Student: The target is the ferrous iron transporter FeoA-like domain-containing protein from Eubacteriales: MYALSKAQAGDICTIKWMFGLPEAVDFLRQHHVEEGETIQVIRKLRDSLIIGVQNERVALGKEIADRIQV

The starting antibody Fv, numbered sequentially along each chain, is: VH: QVELVQSGAEVKKPGESLKISCKGSGYTFTYRLIGWVRQAPGKGLEWMGIINPEYSGKRYSPSFQGQVTISADKSISTAYLQWSSLKASDTAMYYCATTPDHEDGREYWGQGTLVTVSS VL: DIALTQPASVSGSPGQSITISCTGTSSDIGRFDDVSWYQQHPGKAPKLMIYDVSNRGSGVSNRFSGSKSGNTASLTISGLQAEDEADYYCSSLATRLQWEVFGGGTKLTVL

The two are predicted to dock like this:
Amino acid sequence: MYALSKAQAGDICTIKWMFGLPEAVDFLRQHHVEEGETIQVIRKLRDSLIIGVQNERVALGKEIADRIQV
Amino acid sequence: QVELVQSGAEVKKPGESLKISCKGSGYTFTYRLIGWVRQAPGKGLEWMGIINPEYSGKRYSPSFQGQVTISADKSISTAYLQWSSLKASDTAMYYCATTPDHEDGREYWGQGTLVTVSS
Amino acid sequence: DIALTQPASVSGSPGQSITISCTGTSSDIGRFDDVSWYQQHPGKAPKLMIYDVSNRGSGVSNRFSGSKSGNTASLTISGLQAEDEADYYCSSLATRLQWEVFGGGTKLTVL
Repeated sequence: MYALSKAQAGDICTIKWMFGLPEAVDFLRQHHVEEGETIQVIRKLRDSLIIGVQNERVALGKEIADRIQV
Repeated sequence: QVELVQSGAEVKKPGESLKISCKGSGYTFTYRLIGWVRQAPGKGLEWMGIINPEYSGKRYSPSFQGQVTISADKSISTAYLQWSSLKASDTAMYYCATTPDHEDGREYWGQGTLVTVSS
Repeated sequence: DIALTQPASVSGSPGQSITISCTGTSSDIGRFDDVSWYQQHPGKAPKLMIYDVSNRGSGVSNRFSGSKSGNTASLTISGLQAEDEADYYCSSLATRLQWEVFGGGTKLTVL
């Protein structure tokens, strides 16, 4: 397991563990970002990344991506 | 270069507390997760739990939830495994290990800490 | 409560190939590619041999290979050598990625 913030664009990852942000966790689950889901890193930006999950794209701040283990 | 050095062997009695340590060096300590693994004498490996040292996020195996405490002090690059009240069944070798790197599969293991709990 | 099942022992002669099985469920091995294999010699810490089903760990001989089919992962050791005599453990995420679990271990004897 490693932090999603360390993944590269194009990587396909399975979310194994999410922690430490209860309010963000509920929002992320509403957009299908939850443990057991397969995601793709679409783009890395300076302080965020864009992931693909199911048929959606989700923008994640670095602080959130640091707390998602893949 | 990367190294996990564990604290020395322990001989304890049932009911005593214990805190063993795992010090990392040769890498950025907060960049890797630290897992703990138990091996009772002559038995197999058991995964106990894992910690993210940057944020102290933890996850335990159900068999160990509430039985031990995993912690870390990132200022001294050290992870800990702690019992409040040891049992004879806690007699085992305890390993700390980093998680595999996604690029090259490197995983580092400590040398182990033998804990003996006997009356 | 999910266990990975390995044979208690396997044996082979030098130069032969052997395969160690690790059987789980569709909720772990069957669904996810988070399977690892570890080698442990007596008195030593385990060494990662295979991760993500089939990727060799750093410095691991290409005589070691991993695969899976359905709910069973396999470690194959070709060109068996005396130094391969050890205990071997598989591991996977259990029950929808909630925690890691090890198989019971397999003692490999080289005769």

Tutor: All structures and binding outcomes here are computed, not measured.

Student: Does heavy-chain p.Tyr31Asp + light-chain p.Trp99Arg reduce predicted affinity? The starting design has no reliable pose, so the old contacts are unknown.

Tutor: No, it raises predicted affinity, and this mutant becomes the baseline. In CDR-H1, Asp31 forms a salt bridge and a backbone hydrogen bond with target Lys6, while Arg99 in CDR-L3 finds no steady partner. Charge pairing plausibly helps, though neither replacement is tested alone.

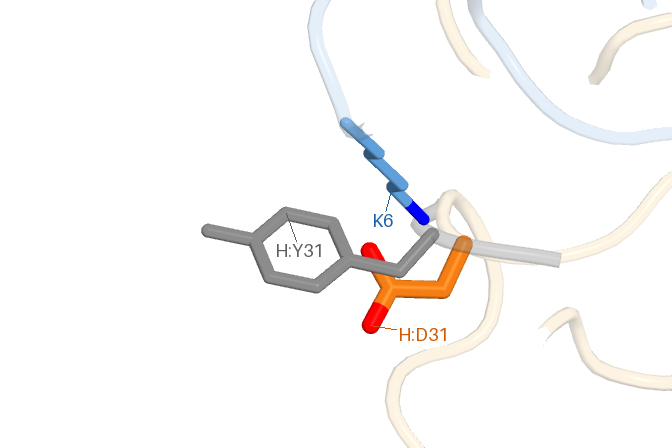
Heavy-chain p.Tyr31Asp near target Lys6, with the old side chain gray, the new one orange and the target blue. The close-ups each come from a single predicted structure, whose polar contacts are dashed; the text counts only contacts that most of the models share.

Student: Light-chain Gln98 in CDR-L3 rests against target Glu35. Can p.Gln98Thr be regarded as beneficial?

Tutor: No, it is predicted to be detrimental. Threonine touches target Lys16 and Trp17 and hydrogen-bonds to the Lys16 backbone, but both it and light-chain Thr95 lose touch with Glu35. That may outweigh the gains, which include a salt bridge from heavy-chain Arg59 to Glu35.

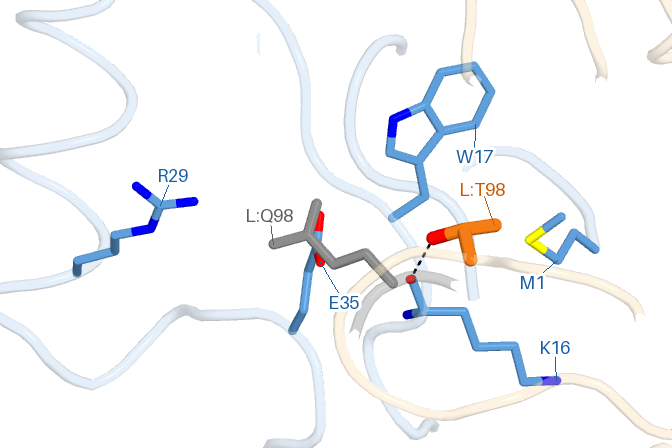
Light-chain p.Gln98Thr with target Lys16, Trp17 and Glu35.

Student: Heavy-chain Asn52 in CDR-H2 touches target Phe19. Describe the change in predicted affinity from p.Asn52Leu.

Tutor: Predicted affinity rises, giving a new baseline. Leucine meets target Phe19 and Arg67, and probably suits the aromatic ring better than a polar amide does. The pose also shifts: heavy-chain Leu33, Trp47 and Arg59 gain contacts with target Phe19, Trp17 and the Met18 backbone, respectively. Heavy-chain Asp31 loses its backbone hydrogen bond, and Tyr55 leaves target Phe19.

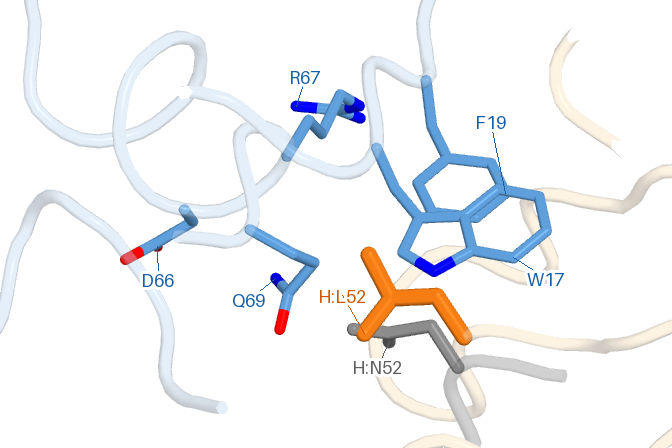
Heavy-chain p.Asn52Leu with target Trp17, Phe19 and Arg67.

Student: Heavy-chain Leu33 in CDR-H1 nestles among target Met1, Trp17, Phe19 and Gln69. Does binding survive p.Leu33Tyr intact?

Tutor: No, predicted binding weakens sharply, and no reliable pose remains. The ring is probably too bulky for the space leucine fills.

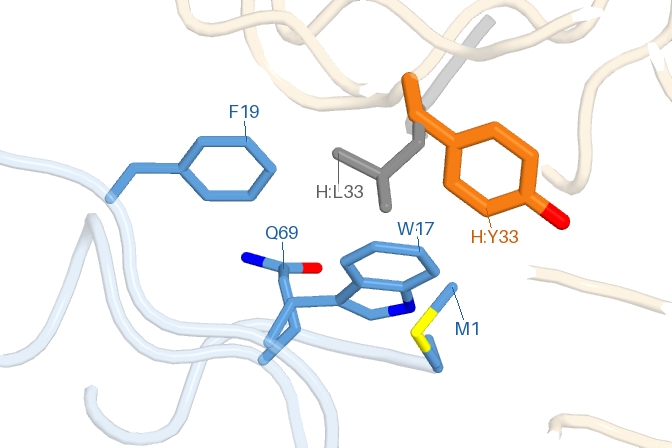
Heavy-chain p.Leu33Tyr with target Met1, Trp17, Phe19 and Gln69.

Student: Heavy-chain Tyr55 in CDR-H2 lies against target Asp66 and Arg67, hydrogen-bonding to Asp66. Is it true, as my colleague thinks, that p.Tyr55Asn binds more poorly than the baseline?

Tutor: Yes, predicted binding is much poorer. Asparagine keeps only the Arg67 contact, and salt bridges to target Glu35 and Lys16 disappear elsewhere. It seems too small to cover the same surface.

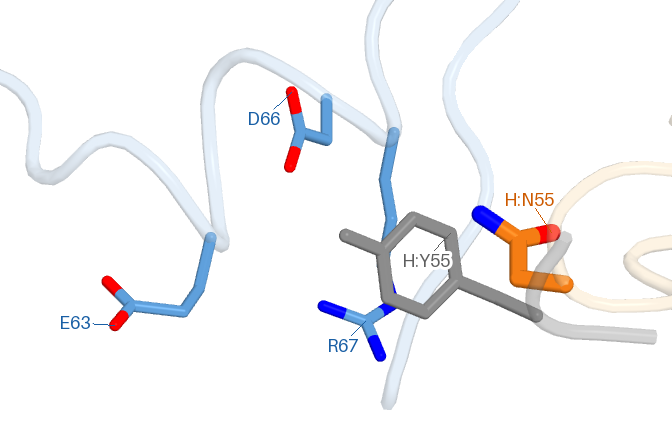
Heavy-chain p.Tyr55Asn with target Glu63, Asp66 and Arg67.

Student: Heavy-chain Ile50 in CDR-H2 touches target Trp17, part of the cluster around heavy-chain Leu33. Does p.Leu33Phe + p.Ile50Val reduce affinity?

Tutor: Yes, it greatly reduces predicted affinity, leaving no trustworthy pose. A ring at 33 may again crowd the site, although shortening residue 50 could also hurt.

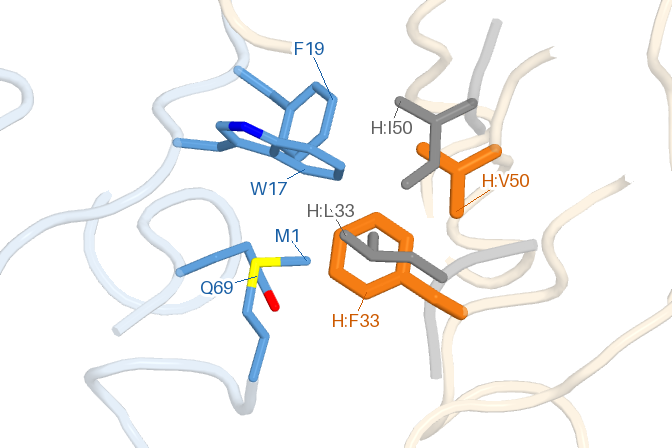
Heavy-chain p.Leu33Phe + p.Ile50Val with target Met1, Trp17, Phe19 and Gln69.

Student: In this baseline, light-chain Gln98 hydrogen-bonds to the target backbone at Lys16 and Met18 and touches Trp17 and Glu35. With Leu33 in its same cluster, can heavy-chain p.Leu33Phe + light-chain p.Gln98Glu be considered beneficial?

Tutor: No, it is predicted to be highly detrimental, and the binder cannot be placed reliably. Besides the extra bulk at 33, glutamate might repel target Glu35.

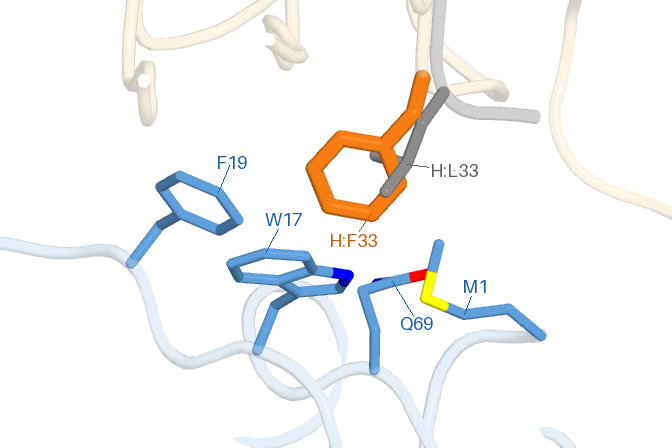
Heavy-chain p.Leu33Phe with target Met1, Trp17, Phe19 and Gln69.

Student: Heavy-chain His102 in CDR-H3 touches target Tyr2, and light-chain Asp52 in CDR-L2 forms a salt bridge with target Lys16. How does affinity change with p.His102Glu + p.Asp52Tyr?

Tutor: Predicted affinity falls steeply, with no dependable pose to inspect. Losing the ring beside Tyr2, the charge beside Lys16, or both could be responsible.

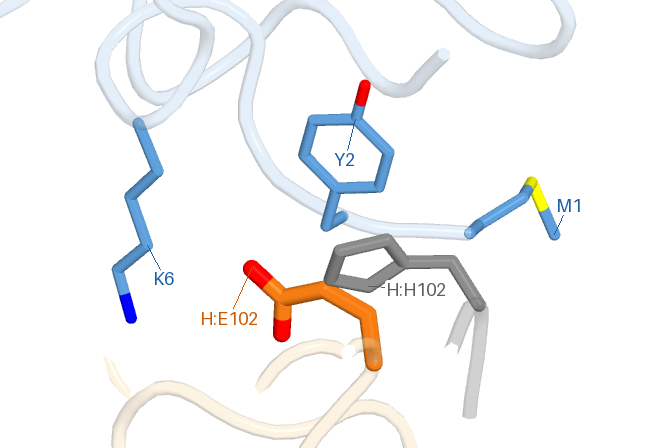
Heavy-chain p.His102Glu with target Met1, Tyr2 and Lys6.

Student: Does binding survive heavy-chain p.Ile50Ala + light-chain p.Gln98Lys intact? Both original residues touch target Trp17.

Tutor: No, modelled binding weakens greatly and the pose becomes uncertain. Alanine may leave a gap beside Trp17, and lysine may fail to replace glutamine's hydrogen bonds.

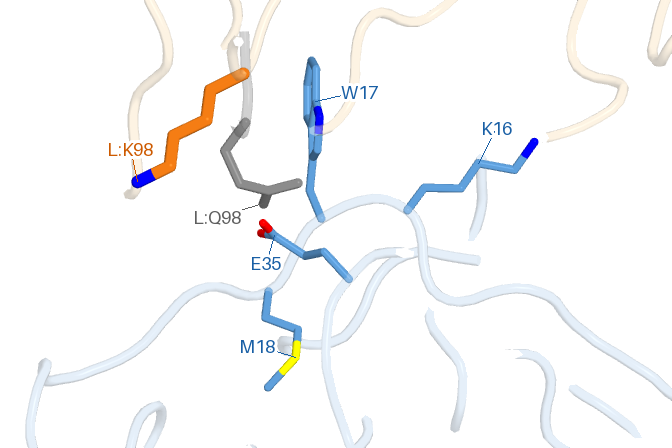
Light-chain p.Gln98Lys with target Lys16, Trp17, Met18 and Glu35.

Student: Heavy-chain Leu52 contacts target Phe19 and Arg67, while light-chain Ala94 in CDR-L3 has no steady partner. My colleague expects poorer binding from p.Leu52Phe + p.Ala94Phe. Do you agree?

Tutor: Yes, the prediction supports your colleague. Phe52 keeps the same partners and Phe94 gains none, but heavy-chain Tyr55 loses its hydrogen bond and light-chain Thr95 leaves target Lys16. The added bulk may displace these neighbors.

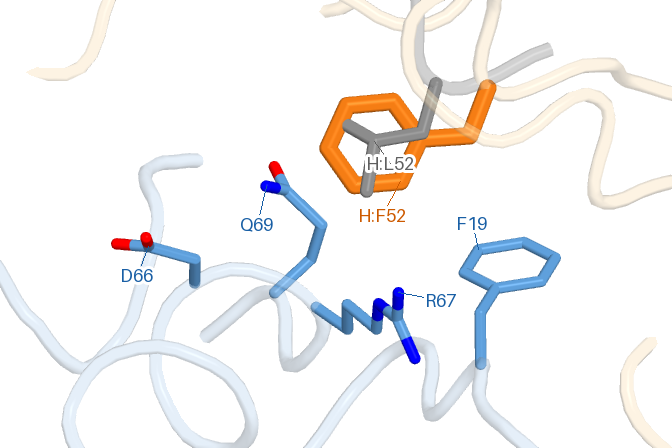
Heavy-chain p.Leu52Phe with target Phe19, Asp66 and Arg67.

Student: Heavy-chain Arg59 in CDR-H2 lies against target Trp17 and Phe19, hydrogen-bonds to the Met18 backbone and pairs with Glu35, though it sits near the positive Arg29. Light-chain Thr95 in CDR-L3 touches target Lys16 and Glu35. Does p.Arg59Phe + p.Thr95Lys reduce affinity?

Tutor: Yes, it reduces computed affinity. Phe59 touches target Trp17, Met18 and Phe19 without the hydrogen bond or salt bridge, and Lys95 makes no lasting contact. Relieving the repulsion apparently cannot repay those losses.

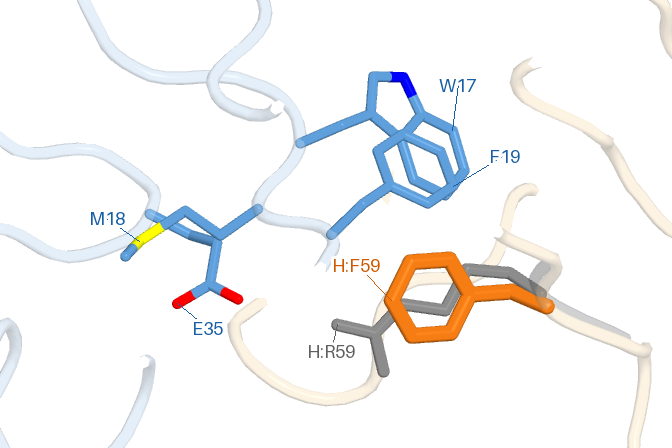
Heavy-chain p.Arg59Phe with target Trp17, Met18, Phe19 and Glu35.

Student: Heavy-chain Ile34 in CDR-H1 has no steady target contact, whereas light-chain Gln98 holds the target backbone. Is p.Ile34Leu + p.Gln98Lys beneficial?

Tutor: No, it is strongly detrimental in the prediction. Leu34 still has no partner. Lys98 touches target Glu35 but loses the backbone hydrogen bonds and approaches target Arg29, a like charge. That makes lysine the likelier cause, though it is not isolated.

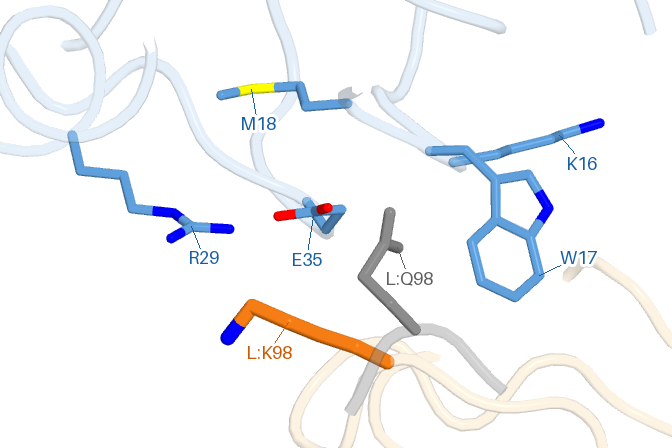
Light-chain p.Gln98Lys with target Lys16, Met18, Arg29 and Glu35.

Student: Describe the effect of heavy-chain p.Tyr55Phe + light-chain p.Thr95Pro. The tyrosine contacts target Asp66 and Arg67, and the threonine target Lys16 and Glu35.

Tutor: Predicted affinity rises, and this mutant becomes the baseline. Phe55 covers both partners without the hydrogen bond, so the hydroxyl appears dispensable. Pro95 keeps the Lys16 contact and may stiffen its loop. Light-chain Phe32 gains target Thr14, but several contacts vanish, including heavy-chain Arg59's salt bridge, so contacts alone do not explain the gain.

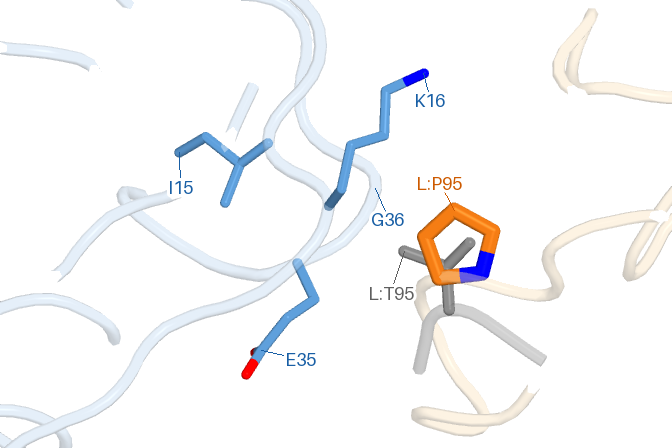
Light-chain p.Thr95Pro with target Ile15, Lys16, Glu35 and Gly36.

Student: Heavy-chain Phe55 now spans target Asp66 and Arg67. Does binding survive p.Phe55Val intact?

Tutor: No, it is predicted to weaken. Valine, like asparagine, reaches only Arg67, suggesting that the ring's reach matters beyond simple hydrophobicity.

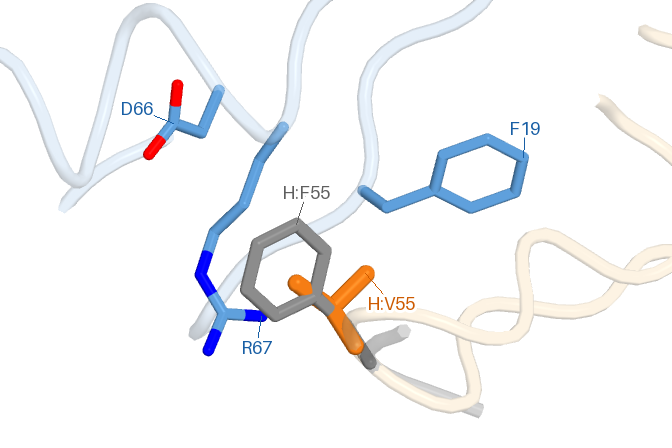
Heavy-chain p.Phe55Val with target Phe19, Asp66 and Arg67.

Student: Light-chain Phe32 in CDR-L1 touches target Thr14 and Gly36, and light-chain Arg96 in CDR-L3 pairs with target Glu37. Is my colleague right that p.Phe32Tyr + p.Arg96Gly binds more poorly?

Tutor: Yes, according to the prediction. Tyrosine keeps both contacts, but glycine merely grazes target Glu35 and Gly36. The lost Glu37 salt bridge or a looser loop may be responsible, even though heavy-chain Arg59 pairs with Glu35 again.

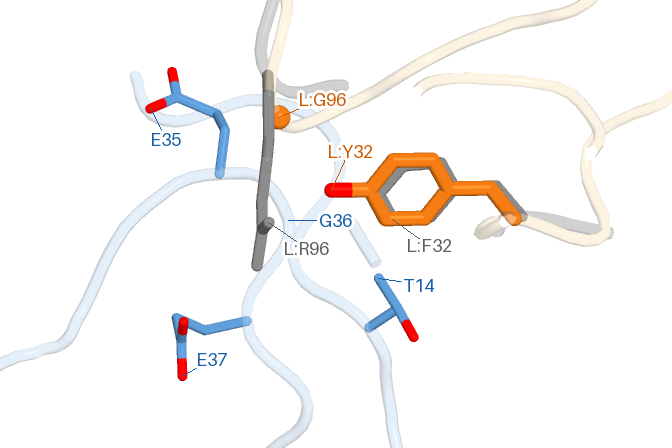
Light-chain p.Phe32Tyr + p.Arg96Gly with target Thr14, Glu35, Gly36 and Glu37.

Student: In CDR-H3, heavy-chain Thr99 brushes target Met1, and Pro100 shares a backbone-to-backbone hydrogen bond with that methionine. Does p.Thr99Asp + p.Pro100Trp reduce affinity?

Tutor: Yes, it lowers predicted affinity. Asp99 hydrogen-bonds to the Met1 backbone, but Trp100 hardly reaches Met1, and heavy-chain Leu33 loses target Gln69. Proline may help hold the loop in a suitable shape.

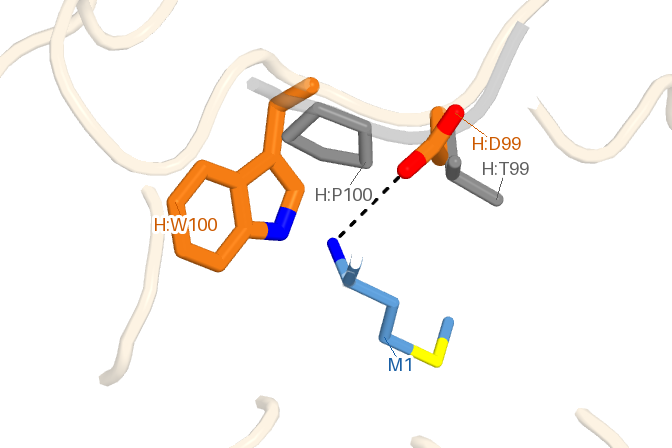
Heavy-chain p.Thr99Asp + p.Pro100Trp with target Met1.

Student: Which design ranks best overall?

Tutor: The one carrying heavy-chain p.Tyr31Asp + p.Asn52Leu + p.Tyr55Phe and light-chain p.Thr95Pro + p.Trp99Arg. It has a confidently modelled interface and far better predicted binding than the start: VH: QVELVQSGAEVKKPGESLKISCKGSGYTFTDRLIGWVRQAPGKGLEWMGIILPEFSGKRYSPSFQGQVTISADKSISTAYLQWSSLKASDTAMYYCATTPDHEDGREYWGQGTLVTVSS VL: DIALTQPASVSGSPGQSITISCTGTSSDIGRFDDVSWYQQHPGKAPKLMIYDVSNRGSGVSNRFSGSKSGNTASLTISGLQAEDEADYYCSSLAPRLQREVFGGGTKLTVL

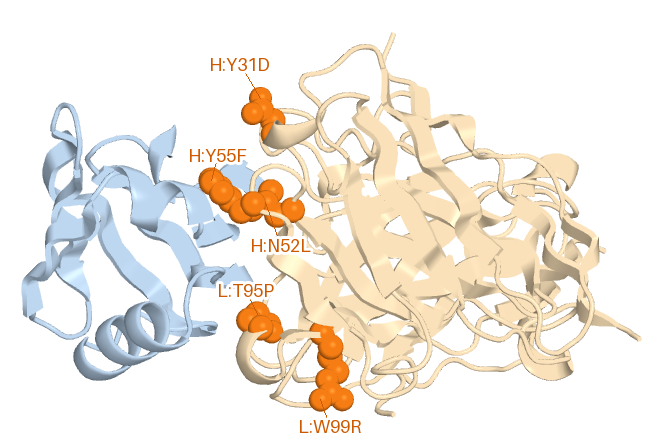
The whole final complex, with the target pale blue, the binder pale orange and side chains that differ from the start as orange spheres.

Student: What does this target want from a binder?

Tutor: The predictions favor a snug hydrophobic center around target Trp17 and Phe19, supplied by heavy-chain Leu33, Trp47, Ile50 and Leu52 and light-chain Leu93. They also favor an aromatic ring at heavy-chain 55 across target Asp66 and Arg67, and hydrogen bonds from heavy-chain Arg59 and Pro100 to the target backbone.

Around that center they favor complementary charges: heavy-chain Asp31 for target Lys6, and light-chain Asp34 and Arg96 for target Lys16 and Glu37. Glutamine remains preferred at light-chain 98, beside target Glu35.

They disfavor rings at heavy-chain 33, small side chains at heavy-chain 55 and charges at light-chain 98, though that last warning rests only on paired replacements.